The target is a Peptidase M41 domain-containing protein from Desulfuromonadia.

Target sequence: MTLPEPRRRAIHHAGHAVVQILVARGRFAVERVAMDAEDCGSWRGYSAQGEAQLDREAFLGLYEFGLVTLAGLAAEERYLQETPHRGEAIFPLSDLALWQEQAWSVLGDDRRVGMVSSSIMERLHRWMEDARVWQVIETLAHALLAQGVLQGEALRHILAPLHTTP

Starting minibinder sequence: DDEEEFVEFLRKLIKKFLRTGDKAEFFRELREYGKKFEVYLTPRELKRIFRRLAESVTDPEERKALEILLYFFIQYARLRR

Modelled complex:
């Protein structure tokens, strides 16, 4: 099995953090990002199973959870497009399985899971192509490589451009 | 090796799913394994692993469970094209 290089791992974690900010608009906190950690704030604690019926709010909650959960994969895909000698596509099993677990629990239908998954990846692809978003991801990934962990003022400073959209 | 261990884990997971029918539990255990061992898969590795699992499957119900795992990976492999 293929382990990704450190820069890909940093991009992966940065993708989760940045998309969480984009989706949350203050509802999800990103307090710490680390190379060895998997806790990217409150989205890791989200459980769609607590929403007993599928209504508009439950679907939006699941969709936003999916955006954050699959963000690492999407950021890695964007990174690989710019690599001079393209590496093989890599699937982070834990993120994919987490999404399937929650999506299946809510949607109950493999076809619906497939359609929602495709919609999520299309939205993520558009965000990864946004120059402002990608610049923040790259900045965060570079800092993460140098320091191993980011939190507090340093993290808030890097993420600040995402909060100032109007 | 790591691939051999993963294939054996998948075989056990499939048998457990056949007893319980619990899809959410199936993916939860898959997630926990993937996180613990930092599992990343390439399309080439995915095809090889599926071939190995399919070669050992003689039970139609096990084949059905294997198809669920295949659907999961094929779906995400197609999204990365």
């Amino acid at each position: 099995m293929t382990l990704p290089e450190p820069r890909r791992r940093a991009i992966h974690h940065a993708g989760h953090a940045v998309v969480q900010i984009l989706v949350a608009r203050g509802r999800f906190a990103v307090e710490r990002v680390a190379m060895d950690a998997e806790d990217c704030g409150s989205w890791r604690g989200y459980s769609a199973q607590g929403e007993a019926q599928l209504d508009r709010e439950a679907f939006l909650g699941l969709y936003e959870f999916g955006l954050v959960t699959l963000a690492g994969l999407a950021a890695e895909e964007r990174y690989l497009q710019e690599t001079p000698h393209r590496g093989e596509a890599i699937f982070p099993l834990s993120d994919l399985a987490l999404w399937q677990e929650q999506a299946w629990s809510v949607l109950g239908d493999d076809r619906r899971v497939g359609m929602v998954s495709s919609s999520i990846m299309e939205r993520l692809h558009r965000w990864m192509e946004d120059a402002r978003v990608w610049q923040v991801i790259e900045t965060l990934a570079h800092a993460l490589l140098a320091q191993g962990v980011l939190q507090g003022e340093a993290l808030r400073h890097i993420l600040a451009p995402l909060h100032t959209t109007p | 090796d790591d691939e051999e261990e993963f294939v054996e884990f998948l075989r056990k997971l499939i048998k457990k799913f056949l007893r319980t029918g619990d899809k959410a539990e199936f993916f939860r255990e898959l997630r926990e394994y993937g996180k613990k061992f930092e599992v990343y898969l390439t399309p080439r590795e995915l095809k090889r692993i599926f071939r190995r699992l399919a070669e050992s499957v003689t039970d139609p119900e096990e084949r059905k469970a294997l198809e669920i795992l295949l659907y999961f990976f094929i779906q995400y492999a197609r999204l990365r094209r």

Every structure and every effect on binding described here comes from computation, not experiment.

Is the binder's Y40H variant predicted to improve on the starting sequence? No, the two are roughly equal. In this binder loop, histidine lies against target P4, I90 and P92 just as tyrosine does, which suggests that a smaller ring can serve the same patch. The starting sequence remains the parent sequence, on which the next step builds.

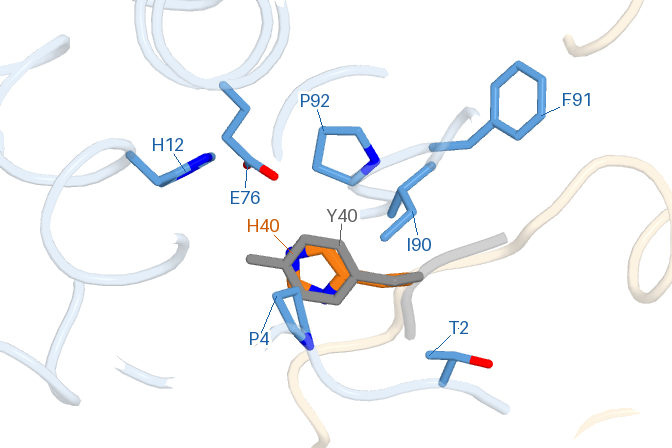
Y40H near target P4, I90 and P92, with the old side chain in gray, the new one in orange and target residues in blue. Only one of the repeated predictions is pictured each time, with dashes for its possible hydrogen bonds; some don't hold up in repeat predictions, and the text doesn't count them.

Is any binding benefit expected from E45R+R80Y? None, the pair is a predicted liability and is dropped. In the binder's tail, Y80 keeps the arginine's contacts with target E77, A89 and F91 and adds a hydrogen bond to the backbone of target L73. In helix 3, however, R45 loses the glutamate's contact with target M1, as do binder F6 and L41. A looser hold on the target's N-terminus may be the cost, but this step cannot separate the mutations.

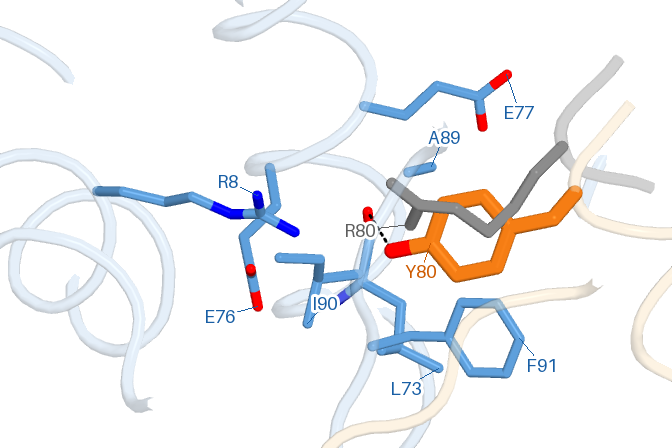
R80Y near target L73, E77, A89 and F91.

After E45K+F73A, does predicted binding go down? No, it stays level, and the parent sequence is kept. K45 only grazes target M1, and A73 in helix 4 loses the phenylalanine's contact with target L93. Binder D2 gains a hydrogen bond to the M1 backbone, which may compensate. A positive charge at position 45 is evidently tolerable in this combination.

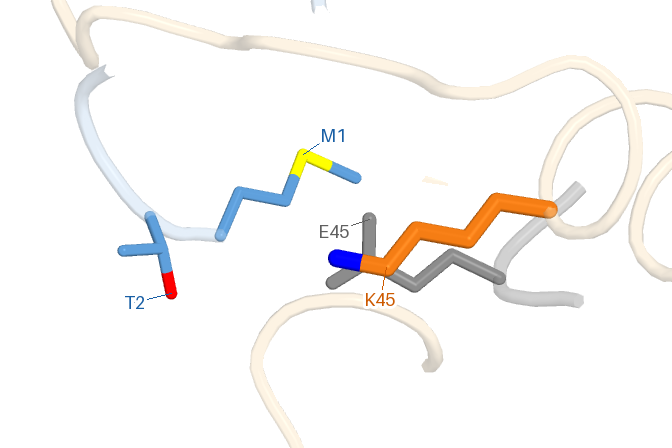
E45K near target M1 and T2.

Does F6L+V39L weaken or strengthen the modelled association? It weakens it greatly and is discarded. In the parent sequence, F6 in helix 1 and V39 in the loop both touch target M1 and L93, and V39 forms a backbone hydrogen bond with L93. The variant cannot be placed reliably on the target, so its contacts are unknown. Reshaping two side chains around the same hydrophobic spot may disturb that backbone pairing.

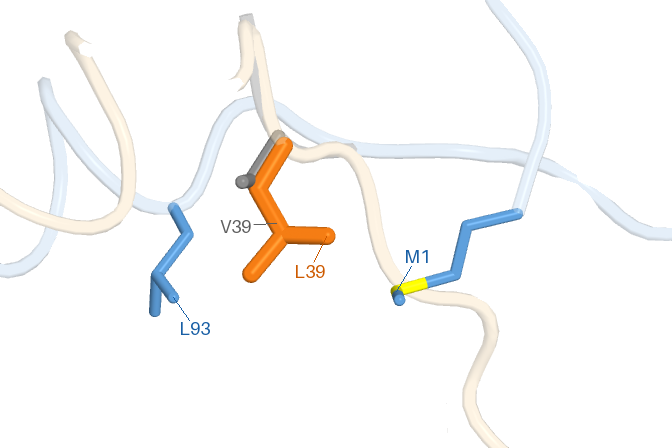
V39L near target M1 and L93.

Is R31L predicted to improve on the parent sequence? No, it is a step backward and is not kept. From binder helix 2, R31 lies along target S94, A97 and L98 and forms a salt bridge with E101. Leucine offers a hydrophobic surface but cannot pair with a charge. Losing the bridge is a plausible cause, although the variant's binding position is too uncertain to inspect.

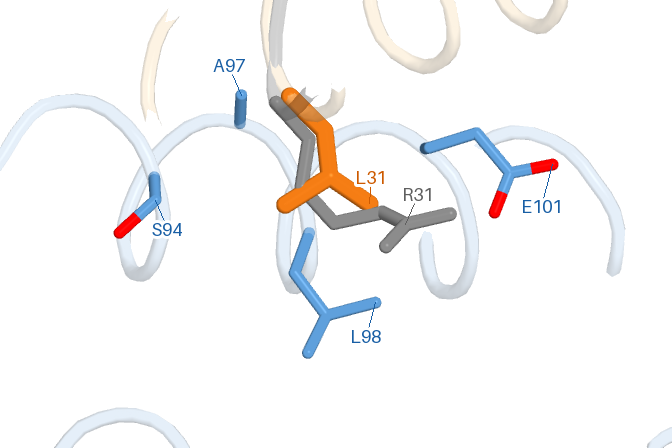
R31L near target S94, A97, L98 and E101.

Does L41V+A77L bring any binding benefit? Yes, a predicted benefit, and it becomes the parent sequence. In the binder loop, V41 keeps the backbone hydrogen bond with target F91 and trades the leucine's contact with M1 for contacts with F91 and L93. Valine favors an extended backbone, which may suit this strand-like pairing. In the tail, A77 only brushes target F91 and L77 has no lasting contact. The contacts point toward V41, but neither mutation is tested alone.

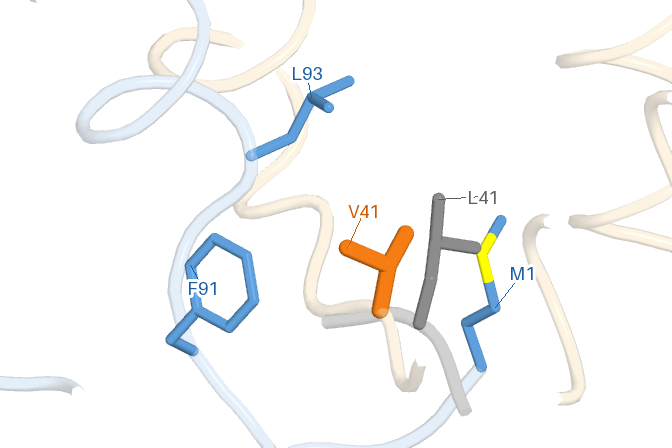
L41V near target M1, F91 and L93.

Does predicted binding fall after E38D+Y71H? No, it holds steady, and neither mutation is carried forward. Binder E38 in the loop and Y71 in helix 4 have no persistent target contact in the current parent sequence. D38 just reaches target L3, and H71 stays clear. Such peripheral positions probably have little to gain or lose.

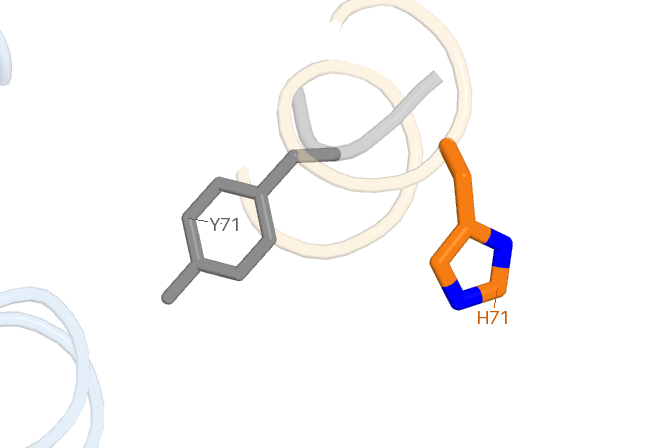
Y71H, with the old binder laid onto the new pose and no target residue close enough to draw.

Does F6Y+R28W weaken or strengthen the computed association? It weakens it, so the parent sequence stands. Y6 still touches target M1 and L93, but brings a polar hydroxyl to these hydrophobic partners. In helix 2, W28 gives up the arginine's positive charge and most of its contact with the acidic target E101. Binder F27 also loses contact with target W104. Either mutation could be responsible.

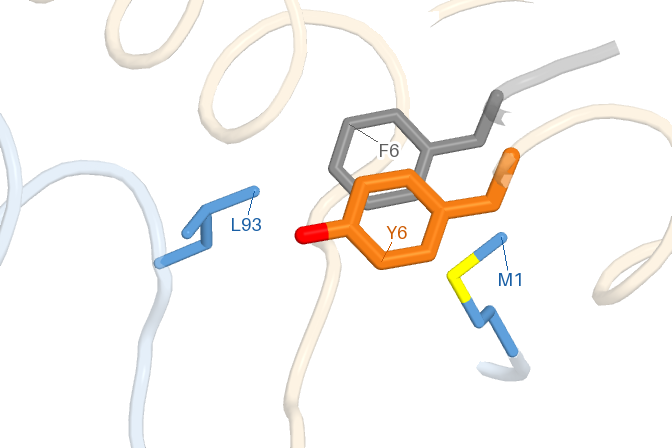
F6Y near target M1 and L93.

Is P43E+R44Q a predicted improvement on the parent sequence? No, it is a large step backward and is dropped. At the start of binder helix 3, P43 rests against target E88, while R44 holds that residue through a salt bridge and a backbone hydrogen bond. No dependable complex emerges for the variant. The pair removes a positive charge and adds a negative one beside a glutamate, so attraction may turn into repulsion.

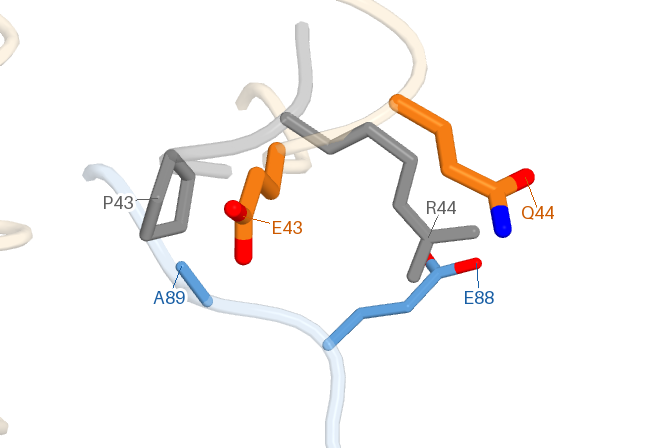
P43E+R44Q near target E88 and A89.

Is there any binding benefit from F72K? Yes, a large predicted benefit, and this is the new parent sequence. F72 in helix 4 has no stable target contact by this stage, whereas K72 reaches target D110. A long, positive side chain plausibly suits that acidic neighbor, although no salt bridge is seen. Elsewhere, binder A24 meets target S105, binder F73 meets Q100, and binder E45 hydrogen bonds to the M1 backbone, so some of the gain may come from the interface resettling.

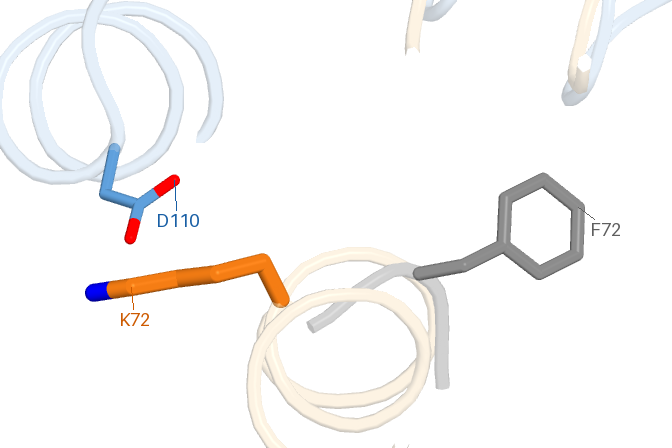
F72K near target D110, with the old binder laid onto the new pose.

Following R31N+V41L, does predicted binding drop? Yes, sharply, and the pair is discarded. N31 still touches target A97 and L98 but loses S94 and the salt bridge to E101. L41 keeps its backbone bond to target F91 and its contact with M1, but no longer nestles against F91 and L93. Both losses fit earlier steps, though their shares are unknown. New salt bridges from binder K23 and R28 to target D110 and E101, respectively, do not rescue the variant.

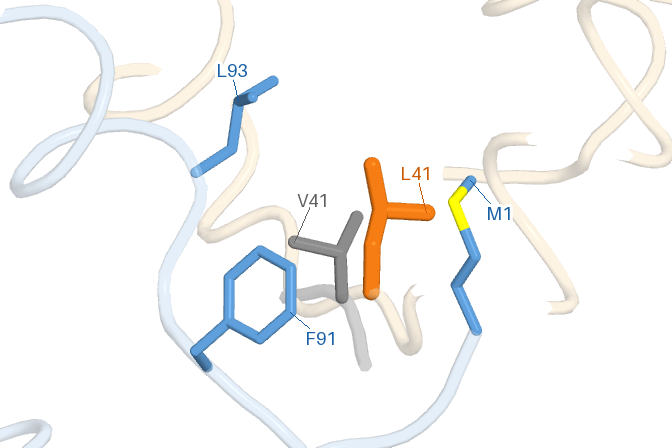
V41L near target M1, F91 and L93.

Does R81Y weaken or strengthen the modelled association? It does neither, and the parent sequence stays. R81, at the binder's C-terminus, merely skims target G87, and Y81 makes no lasting contact. This end of the chain seems to contribute little with either side chain.

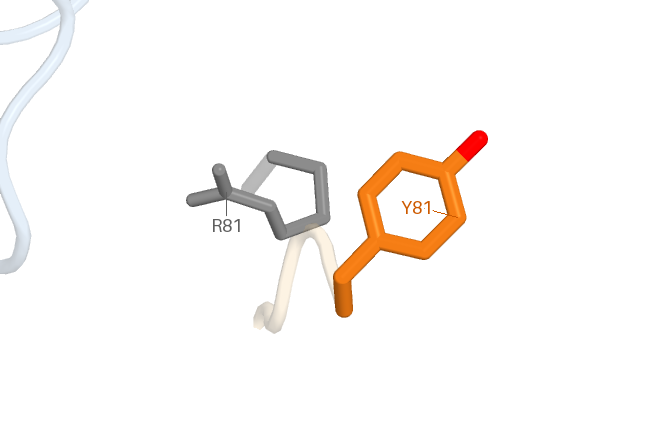
R81Y, with the old binder laid onto the new pose and no target residue near enough to draw.

Is F27R+R80Y predicted to improve on the parent sequence? No, it falls far behind and is not kept. F27 in helix 2 covers target A97, Q100, E101 and W104. R27 loses A97 but keeps the others and gains a salt bridge with D110, which may be poor compensation for a flat hydrophobic ring. Position 80 has no steady contact here with either residue. That points toward F27R, but R80Y appears in an earlier losing pair too and cannot be cleared.

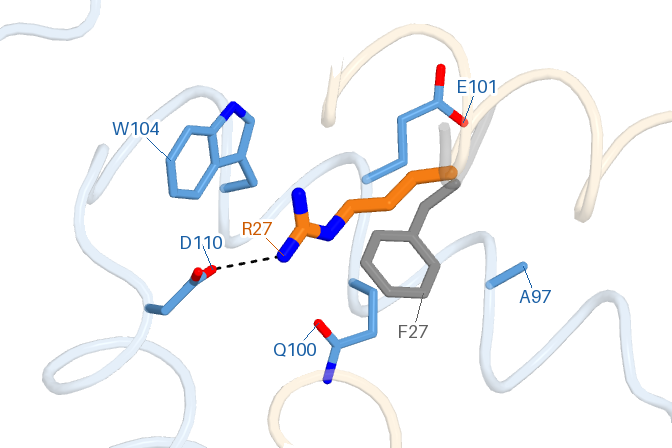
F27R near target A97, Q100, E101, W104 and D110.

Does F27Y offer any binding benefit? No benefit and no harm are predicted, so F27 stays. Y27 keeps target Q100, E101 and W104 and loses A97. Since R27 also loses A97, that contact alone is unlikely to explain the previous step. The aromatic ring is more probably what matters.

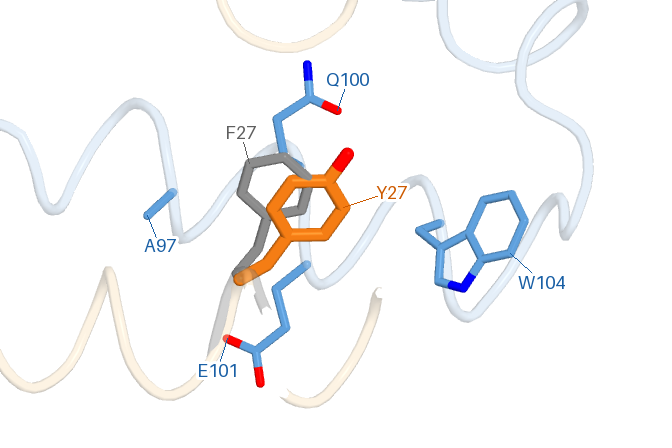
F27Y near target A97, Q100, E101 and W104.

After F6L+A24P, does predicted binding go down? No, it goes up, and both mutations are carried forward. L6 keeps target M1 but loses L93. P24 touches target W104 and S105 as alanine does, and its rigid ring may steady the first turn of helix 2. Binder K72 gains contact with W104 and a backbone hydrogen bond to Q100, while binder Q75 bonds to the backbone of target G114. Neither mutation can take sole credit. Because L6 is tolerated here, V39L becomes the likelier cause of the F6L+V39L setback, though the parent sequence has changed since then.

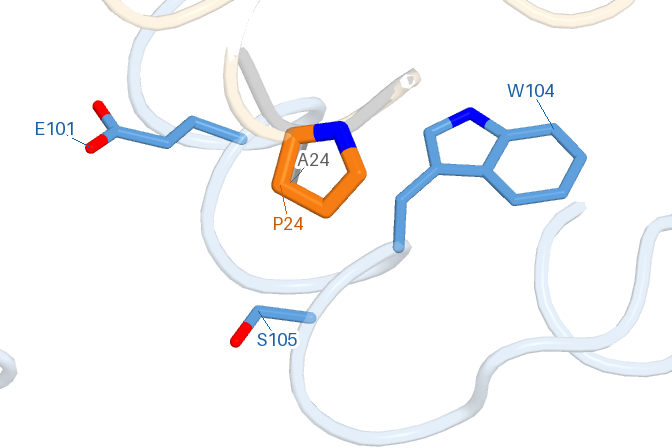
A24P near target E101, W104 and S105.

This variant is the best overall. It carries F6L+A24P+L41V+F72K+A77L, has a confidently modelled interface and is predicted to bind far better than the starting design.

Final sequence: DDEEELVEFLRKLIKKFLRTGDKPEFFRELREYGKKFEVYVTPRELKRIFRRLAESVTDPEERKALEILLYKFIQYLRLRR

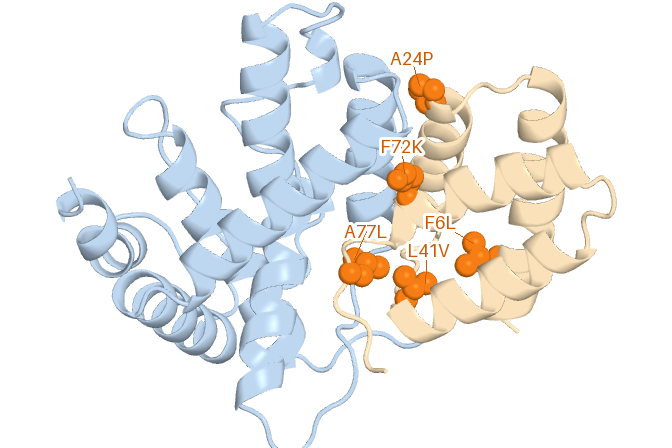
The whole final complex, with the target in pale blue, the binder in pale orange and side chains that differ from the start as orange spheres.

The predictions favor a binder loop that pairs its backbone with target F91 and L93, with compact valines at binder positions 39 and 41 and a ring at 40 against target P4, I90 and P92. Along the target helix from A97 to S105, they favor an aromatic residue at binder position 27 and accommodate proline at 24. Binder L6 covers target M1, and Y76 lies against target L70, L96, S117 and M121, although that tyrosine is never varied.

Around these contacts, the predictions favor long, positive binder side chains facing the target's acids: R31 at E101, R44 at E88 and K72 at D110. Binder positions 38, 71 and 81 appear forgiving. The clearest thing to avoid is an uncharged replacement for R31. Paired mutations also argue, less directly, against leucine at 39 or 41, an acidic residue facing target E88, and trading the ring at 27 for a charge, even when that creates a salt bridge.